# Design review: a minibinder for L-rhamnose mutarotase

The target is L-rhamnose mutarotase from Bacteroidota.

Target sequence: MNPKFNWCFAMLLSLLFAGCFQTTTSSKTGPALEERVFVVNIADDDIKLKEYLQYHKQVWPEVEAGFKKAGYKKIVLYRYANLLVMTITVPAGADLNSMGKIAEGYDPKCAEWNKLMSNYQVGVKGTKPGETWVEATSFYSFINQ

Starting binder: QQKPQSPKEETAEEQKEREKARKVRELEEEIDRVRGPAQDLMKAGNPGSEEKIQALIMRLVSLRQRLFDVLNQ

Folding the sequences together gives this model.
Amino acid sequence: MNPKFNWCFAMLLSLLFAGCFQTTTSSKTGPALEERVFVVNIADDDIKLKEYLQYHKQVWPEVEAGFKKAGYKKIVLYRYANLLVMTITVPAGADLNSMGKIAEGYDPKCAEWNKLMSNYQVGVKGTKPGETWVEATSFYSFINQ
Amino acid sequence: QQKPQSPKEETAEEQKEREKARKVRELEEEIDRVRGPAQDLMKAGNPGSEEKIQALIMRLVSLRQRLFDVLNQ
């Protein structure tokens, strides 16, 4: 009913409030950073796919400023066919829900960008209608010490 | 007893809404006009068409941004 609230949490960090695991993973070999991983699909429409990629050739400056204000250290988007994988590097123990609110609230353009991007995204298997990004859970890691 | 409202007697607010609706229709029609040729070129798969396809995609992105801006005013 109220897509605006879903959008506040859906763009790059959808459903983080419900599924945000703020457990610190072990990271003793580098800076006190942690990586969070999210997945979503692009709608099965070749034009939409090309438009989505085109938008990301020049992400709106206000959106990137919002990322900086929120404290994200690194954001990378990967694509395989219609699957998108986003990695977000943040300070260890960071509250992604709070960071997402800061990023989206930085400028009206940030919320507009999130709304626009949601027109291209569909949730992966196991998500509810209208949901987009969902956090992937780590189940194996190897650290060469 | 009730006089019908006509376009010539529109309030300023009604005129603004009419102008917004006209801009939306024009943008939607232009998007449709660009989308069709882009789809046709992609289906044809001709090796020399990538630049033309990309230009049409850039046009579509521009039009959708303008439509989004109009809808949110």

All structures and binding changes here are computational predictions, not laboratory measurements.

## Round 1: I53F

I53F, in the binder's second helix, leaves predicted binding essentially unchanged and is not kept. Both side chains rest against target K50, so the larger ring finds no new partner. Elsewhere, the backbone of binder V61 gains a hydrogen bond to target Y55, while binder D69 loses its salt bridge to target K109.

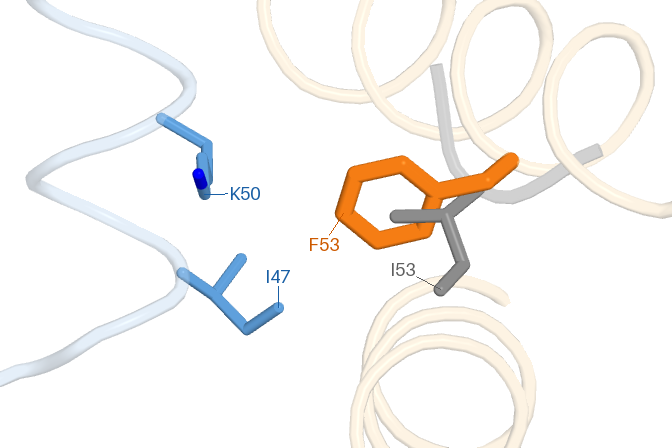
I53F near target I47 and K50, with the old side chain in gray, the new one in orange and target residues in blue. Only one of the repeated predictions is pictured each time, with dashes for its possible hydrogen bonds; a bond that most other predictions lack is treated as absent in the text.

## Round 2: Q54E

With Q54E, also in helix 2, the binder is expected to bind about as well as before. A hydrogen bond to the target's own Q54 gives way to a salt bridge with target K57, apparently an even trade of polar contacts. The parent sequence stands.

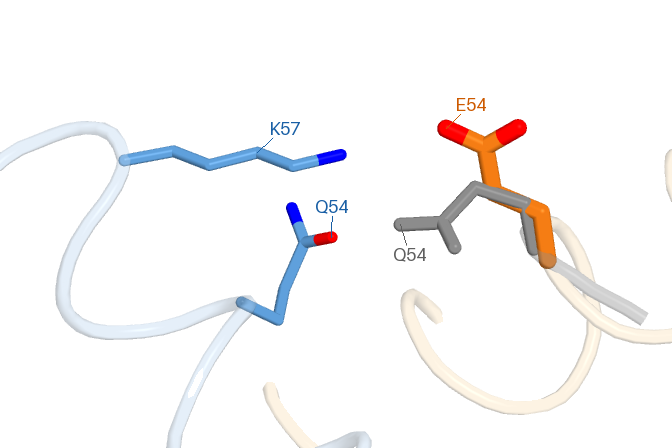
Binder edit Q54E with target Q54 and K57.

## Round 3: I57P

The helix 2 variant I57P is predicted to bind far worse and is dropped. Binder I57 nestles among target I47, K50, E51 and Q54, whereas the proline variant cannot be placed reliably. Proline lacks the backbone NH that helices use for hydrogen bonding, so it may disturb both helix and packing.

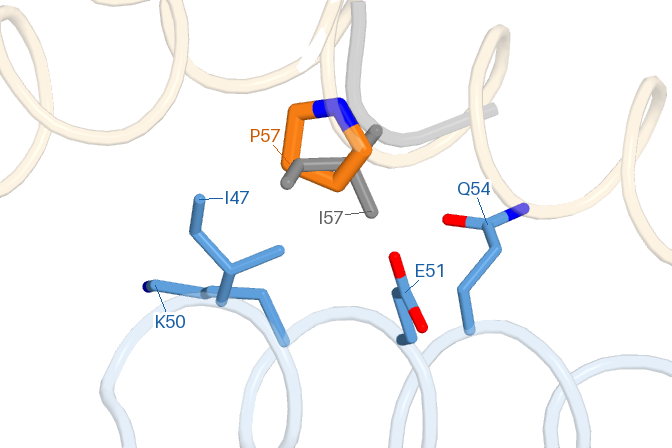
I57P among target I47, K50, E51 and Q54.

## Round 4: I57F

I57F is expected to hurt badly, so isoleucine stays. Its packing against target I47, K50, E51 and Q54 gives way to an uncertain complex. Phenylalanine is also hydrophobic, which suggests that shape matters here: a rigid ring may not fit where a compact, branched chain does.

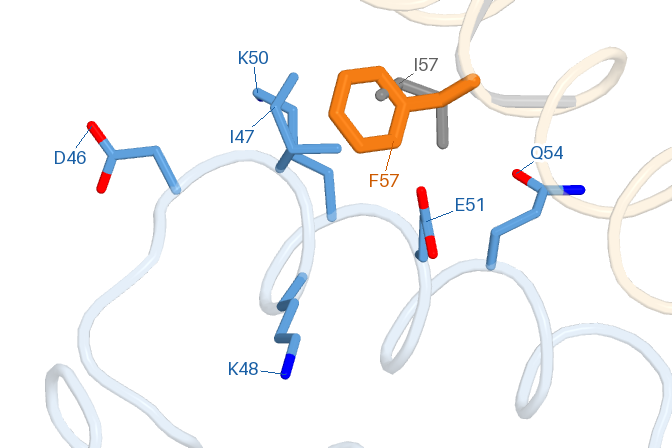
I57F laid onto the parent's pose, with nearby target residues including I47, K50, E51 and Q54.

## Round 5: M58T

M58T, in helix 2, makes no real difference to predicted binding and is set aside. Methionine lies against target Q54, which the shorter threonine only grazes. Binder E50 gains a salt bridge to target K50, and binder N72 meets target E112. These gains may offset the loss of binder I57's contact with target Q54 and binder D69's bridge to target K109.

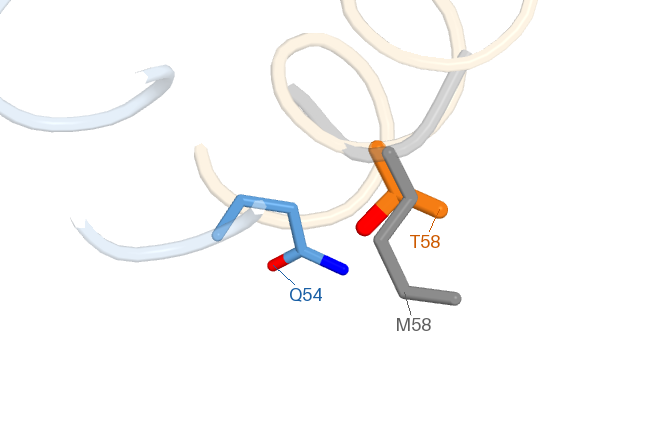
M58T beside target Q54.

## Round 6: I57W

With I57W, the binder is predicted to bind much worse than the parent sequence, which is retained. No dependable arrangement replaces isoleucine's fit against the target helix carrying K50 and E51. Tryptophan, the largest side chain, plausibly needs more room than this spot offers.

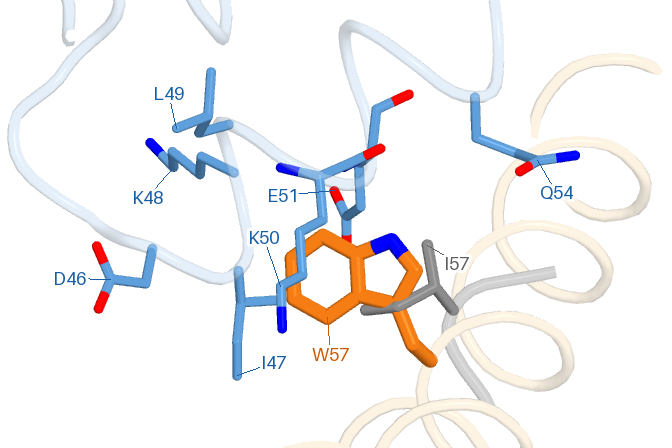
I57W with target D46 through E51 and Q54.

## Round 7: I57Q

I57Q is expected to hurt severely and is discarded. The binder's placement is again uncertain, leaving no contacts to compare with isoleucine's. Because glutamine is flexible, polar and comfortable in helices, bulk and backbone strain seem insufficient to explain every loss here. The position probably needs both a compact shape and a nonpolar surface.

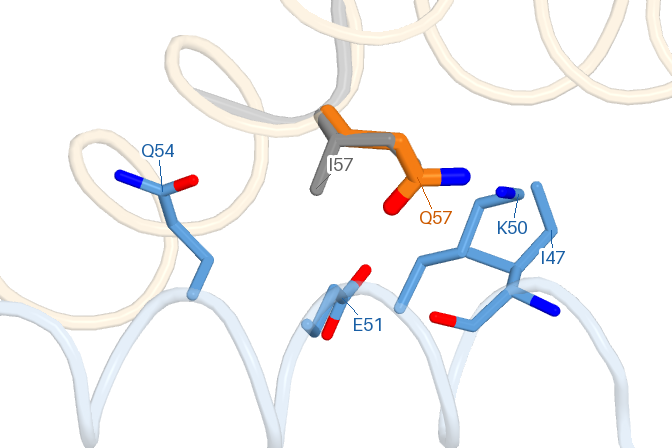
I57Q superposed on the parent's pose, with target I47, K50, E51 and Q54.

## Round 8: N72F

Near the binder's C-terminus, N72F is predicted to be neutral and is not adopted. Asparagine only brushes target K115, while phenylalanine leans on target E112. An aromatic ring probably gains little from an acidic neighbour.

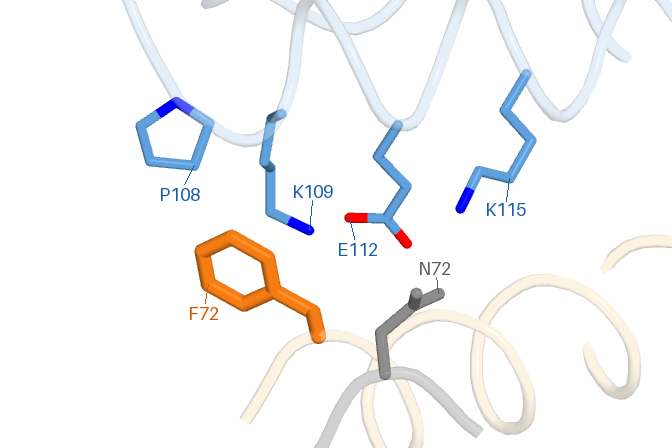
N72F with target P108, K109, E112 and K115.

## Round 9: D69H

D69H, late in helix 2, is expected to help and enters the parent sequence. Aspartate forms a salt bridge with target K109 but also sits near the negative charge of target E112. Histidine, mostly uncharged at neutral pH, gives up the bridge and makes only light contact with E112. Relief of repulsion may outweigh the lost ion pair.

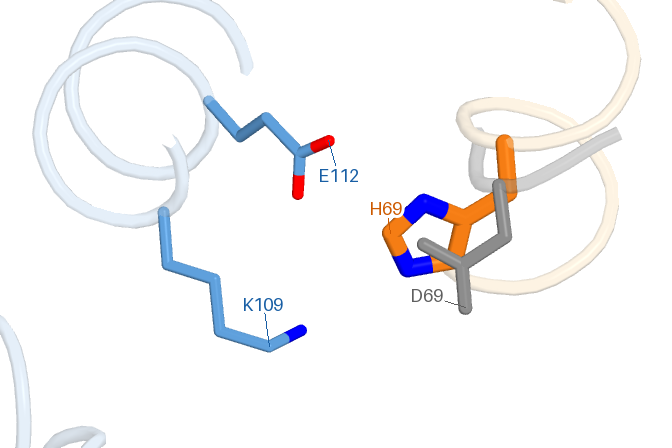
D69H with target K109 and E112.

## Round 10: R35Y

In helix 1, R35Y is predicted to bind on a par with the new parent sequence, so arginine stays. Tyrosine turns the salt bridge with target D45 into a hydrogen bond and preserves packing against target I47. Either residue seems able to serve both neighbours.

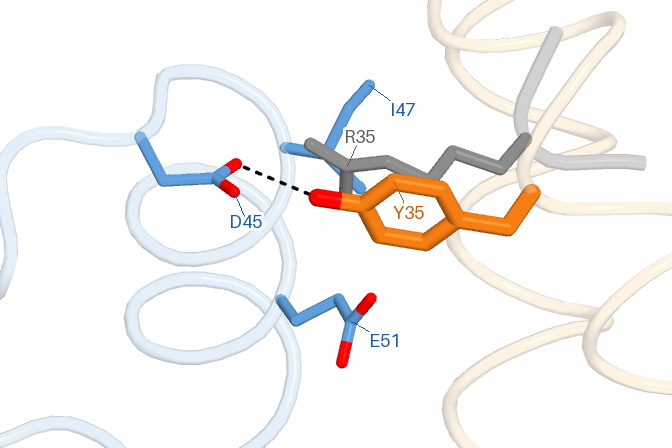
R35Y with target D45, I47 and E51.

## Round 11: Q65A

The helix 2 edit Q65A is expected to hurt and is rejected. Glutamine lies against target Y55 and W60 and hydrogen-bonds to W60, while alanine holds no lasting contact. A methyl group is probably too short to reach this aromatic pair.

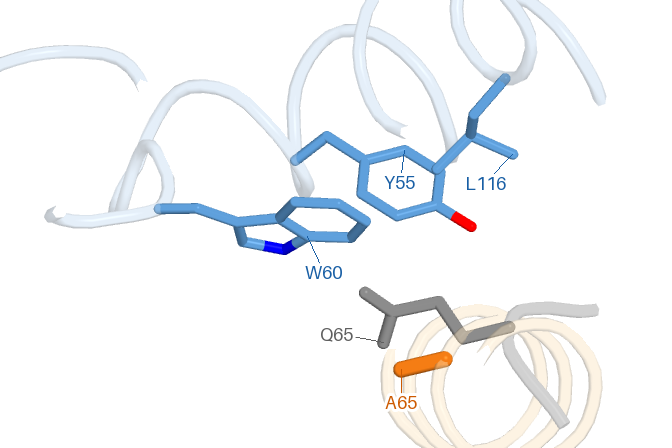
Q65A with target Y55, W60 and L116.

## Round 12: N72S

The N72S variant is predicted to bind better and becomes the parent sequence. Asparagine, which by now hydrogen-bonds to target K115, yields to a serine that just skims target E112. Meanwhile, binder F68 exchanges contact with target E112 for target N119. The smaller residue may let this end of the helix settle differently, but its own contacts do not explain the gain.

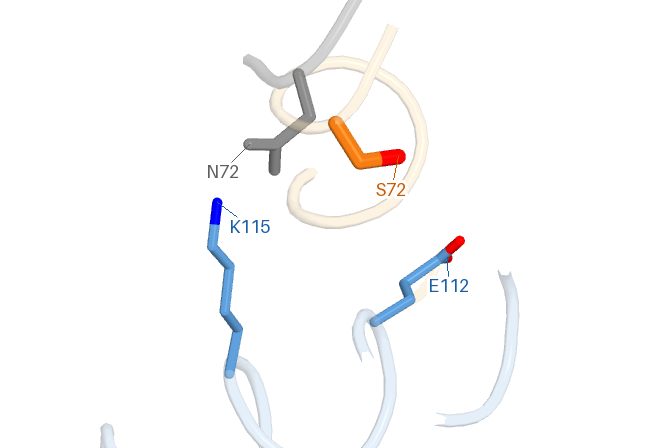
N72S beside target E112 and K115.

## Round 13: F68D

With F68D, late in helix 2, the design is predicted to bind worse, and the edit is dropped. Phenylalanine covers target K115, L116 and N119. Aspartate loses that packing and brings a negative charge close to target E112, probably creating the kind of repulsion that D69H removes.

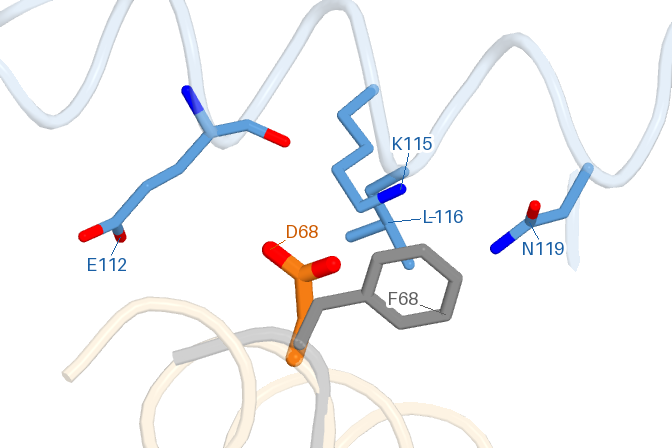
F68D with target E112, K115, L116 and N119.

## Round 14: M42Y

M42Y, in helix 1, is expected to help and is carried forward. Methionine touches target D46, I47 and K50. Tyrosine keeps only D46 and K50, and binder I53 also loses contact with target K50. A rigid ring with a polar tip may suit these charged neighbours, though the contacts alone do not account for the improvement.

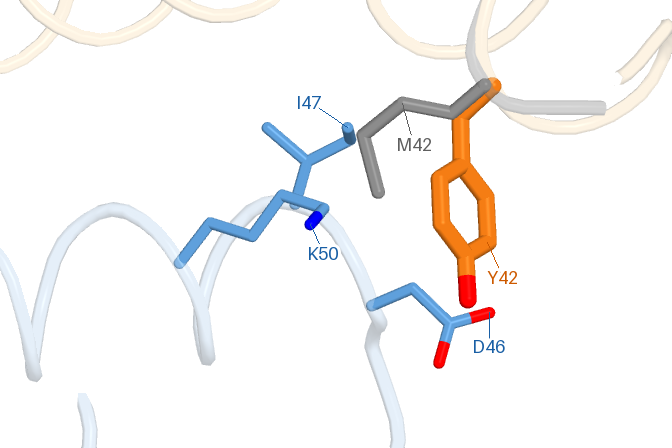
M42Y with target D46, I47 and K50.

## Round 15: F68N

Predicted binding holds steady with F68N, and the parent sequence keeps phenylalanine. Of the ring's target partners, asparagine retains only L116, but it adds a hydrogen bond to the backbone of target E112. Binder I53 regains target K50, while binder R64 loses a hydrogen bond to target Y120. Since asparagine resembles aspartate in size, charge is the likelier problem in F68D, although the two edits have different parents.

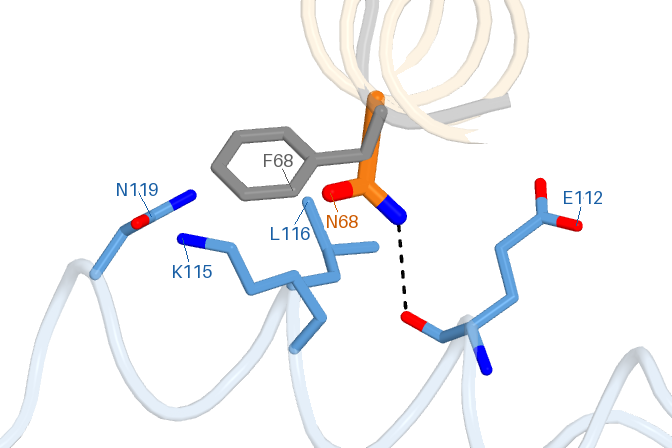
F68N with target E112, K115, L116 and N119.

## Round 16: L60F

Midway along helix 2, L60F is expected to hurt greatly and is not kept. Leucine sits against target E51, whereas the variant yields no trustworthy complex. The ring may crowd the interface, but there are no reliable contacts to confirm this.

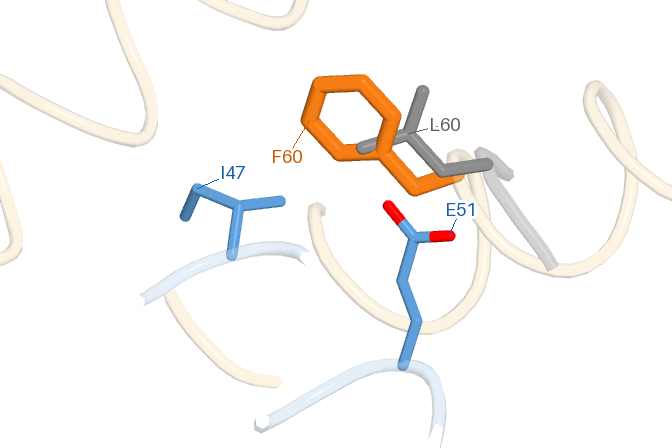
L60F near target I47 and E51.

## The resulting design

The best design is M42Y/D69H/N72S. It is predicted to bind far better than the starting binder, with a confidently modelled interface.

Final binder: QQKPQSPKEETAEEQKEREKARKVRELEEEIDRVRGPAQDLYKAGNPGSEEKIQALIMRLVSLRQRLFHVLSQ

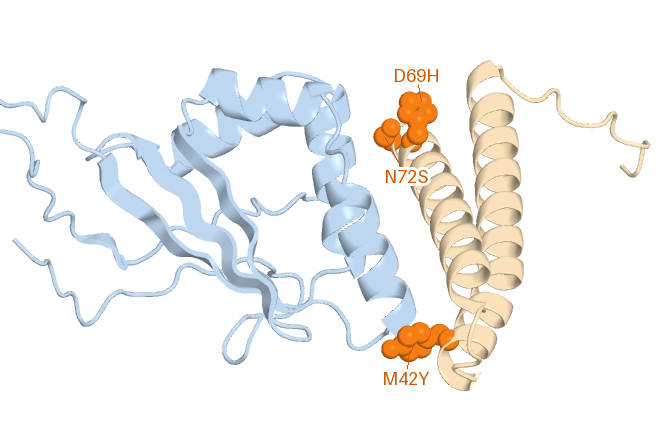
The whole final complex, with the target in pale blue, the binder in pale orange and the changed side chains as orange spheres.

## What this target wants

The predictions favor compact aliphatic residues at the centre of helix 2, where binder I57, L60 and V61 all meet target E51. Keep I57 and L60: proline, glutamine, phenylalanine or tryptophan at 57, and phenylalanine at 60, carry the largest predicted penalties. Binder Q65 is worth preserving for its reach to target Y55 and W60. Binder R64 links target E51 and Y120, though it and V61 are untested.

Near target E112, the predictions favor uncharged side chains, so avoid aspartate at binder positions 68 and 69. Position 68 accepts phenylalanine or asparagine, and binder H69 and S72 both hydrogen-bond to target E112 in the final model.

On helix 1, tyrosine is favored over methionine at position 42, facing target D46 and K50. Binder positions 35, 53, 54 and 58 appear more forgiving, each tolerating the one edit tried without a predicted gain.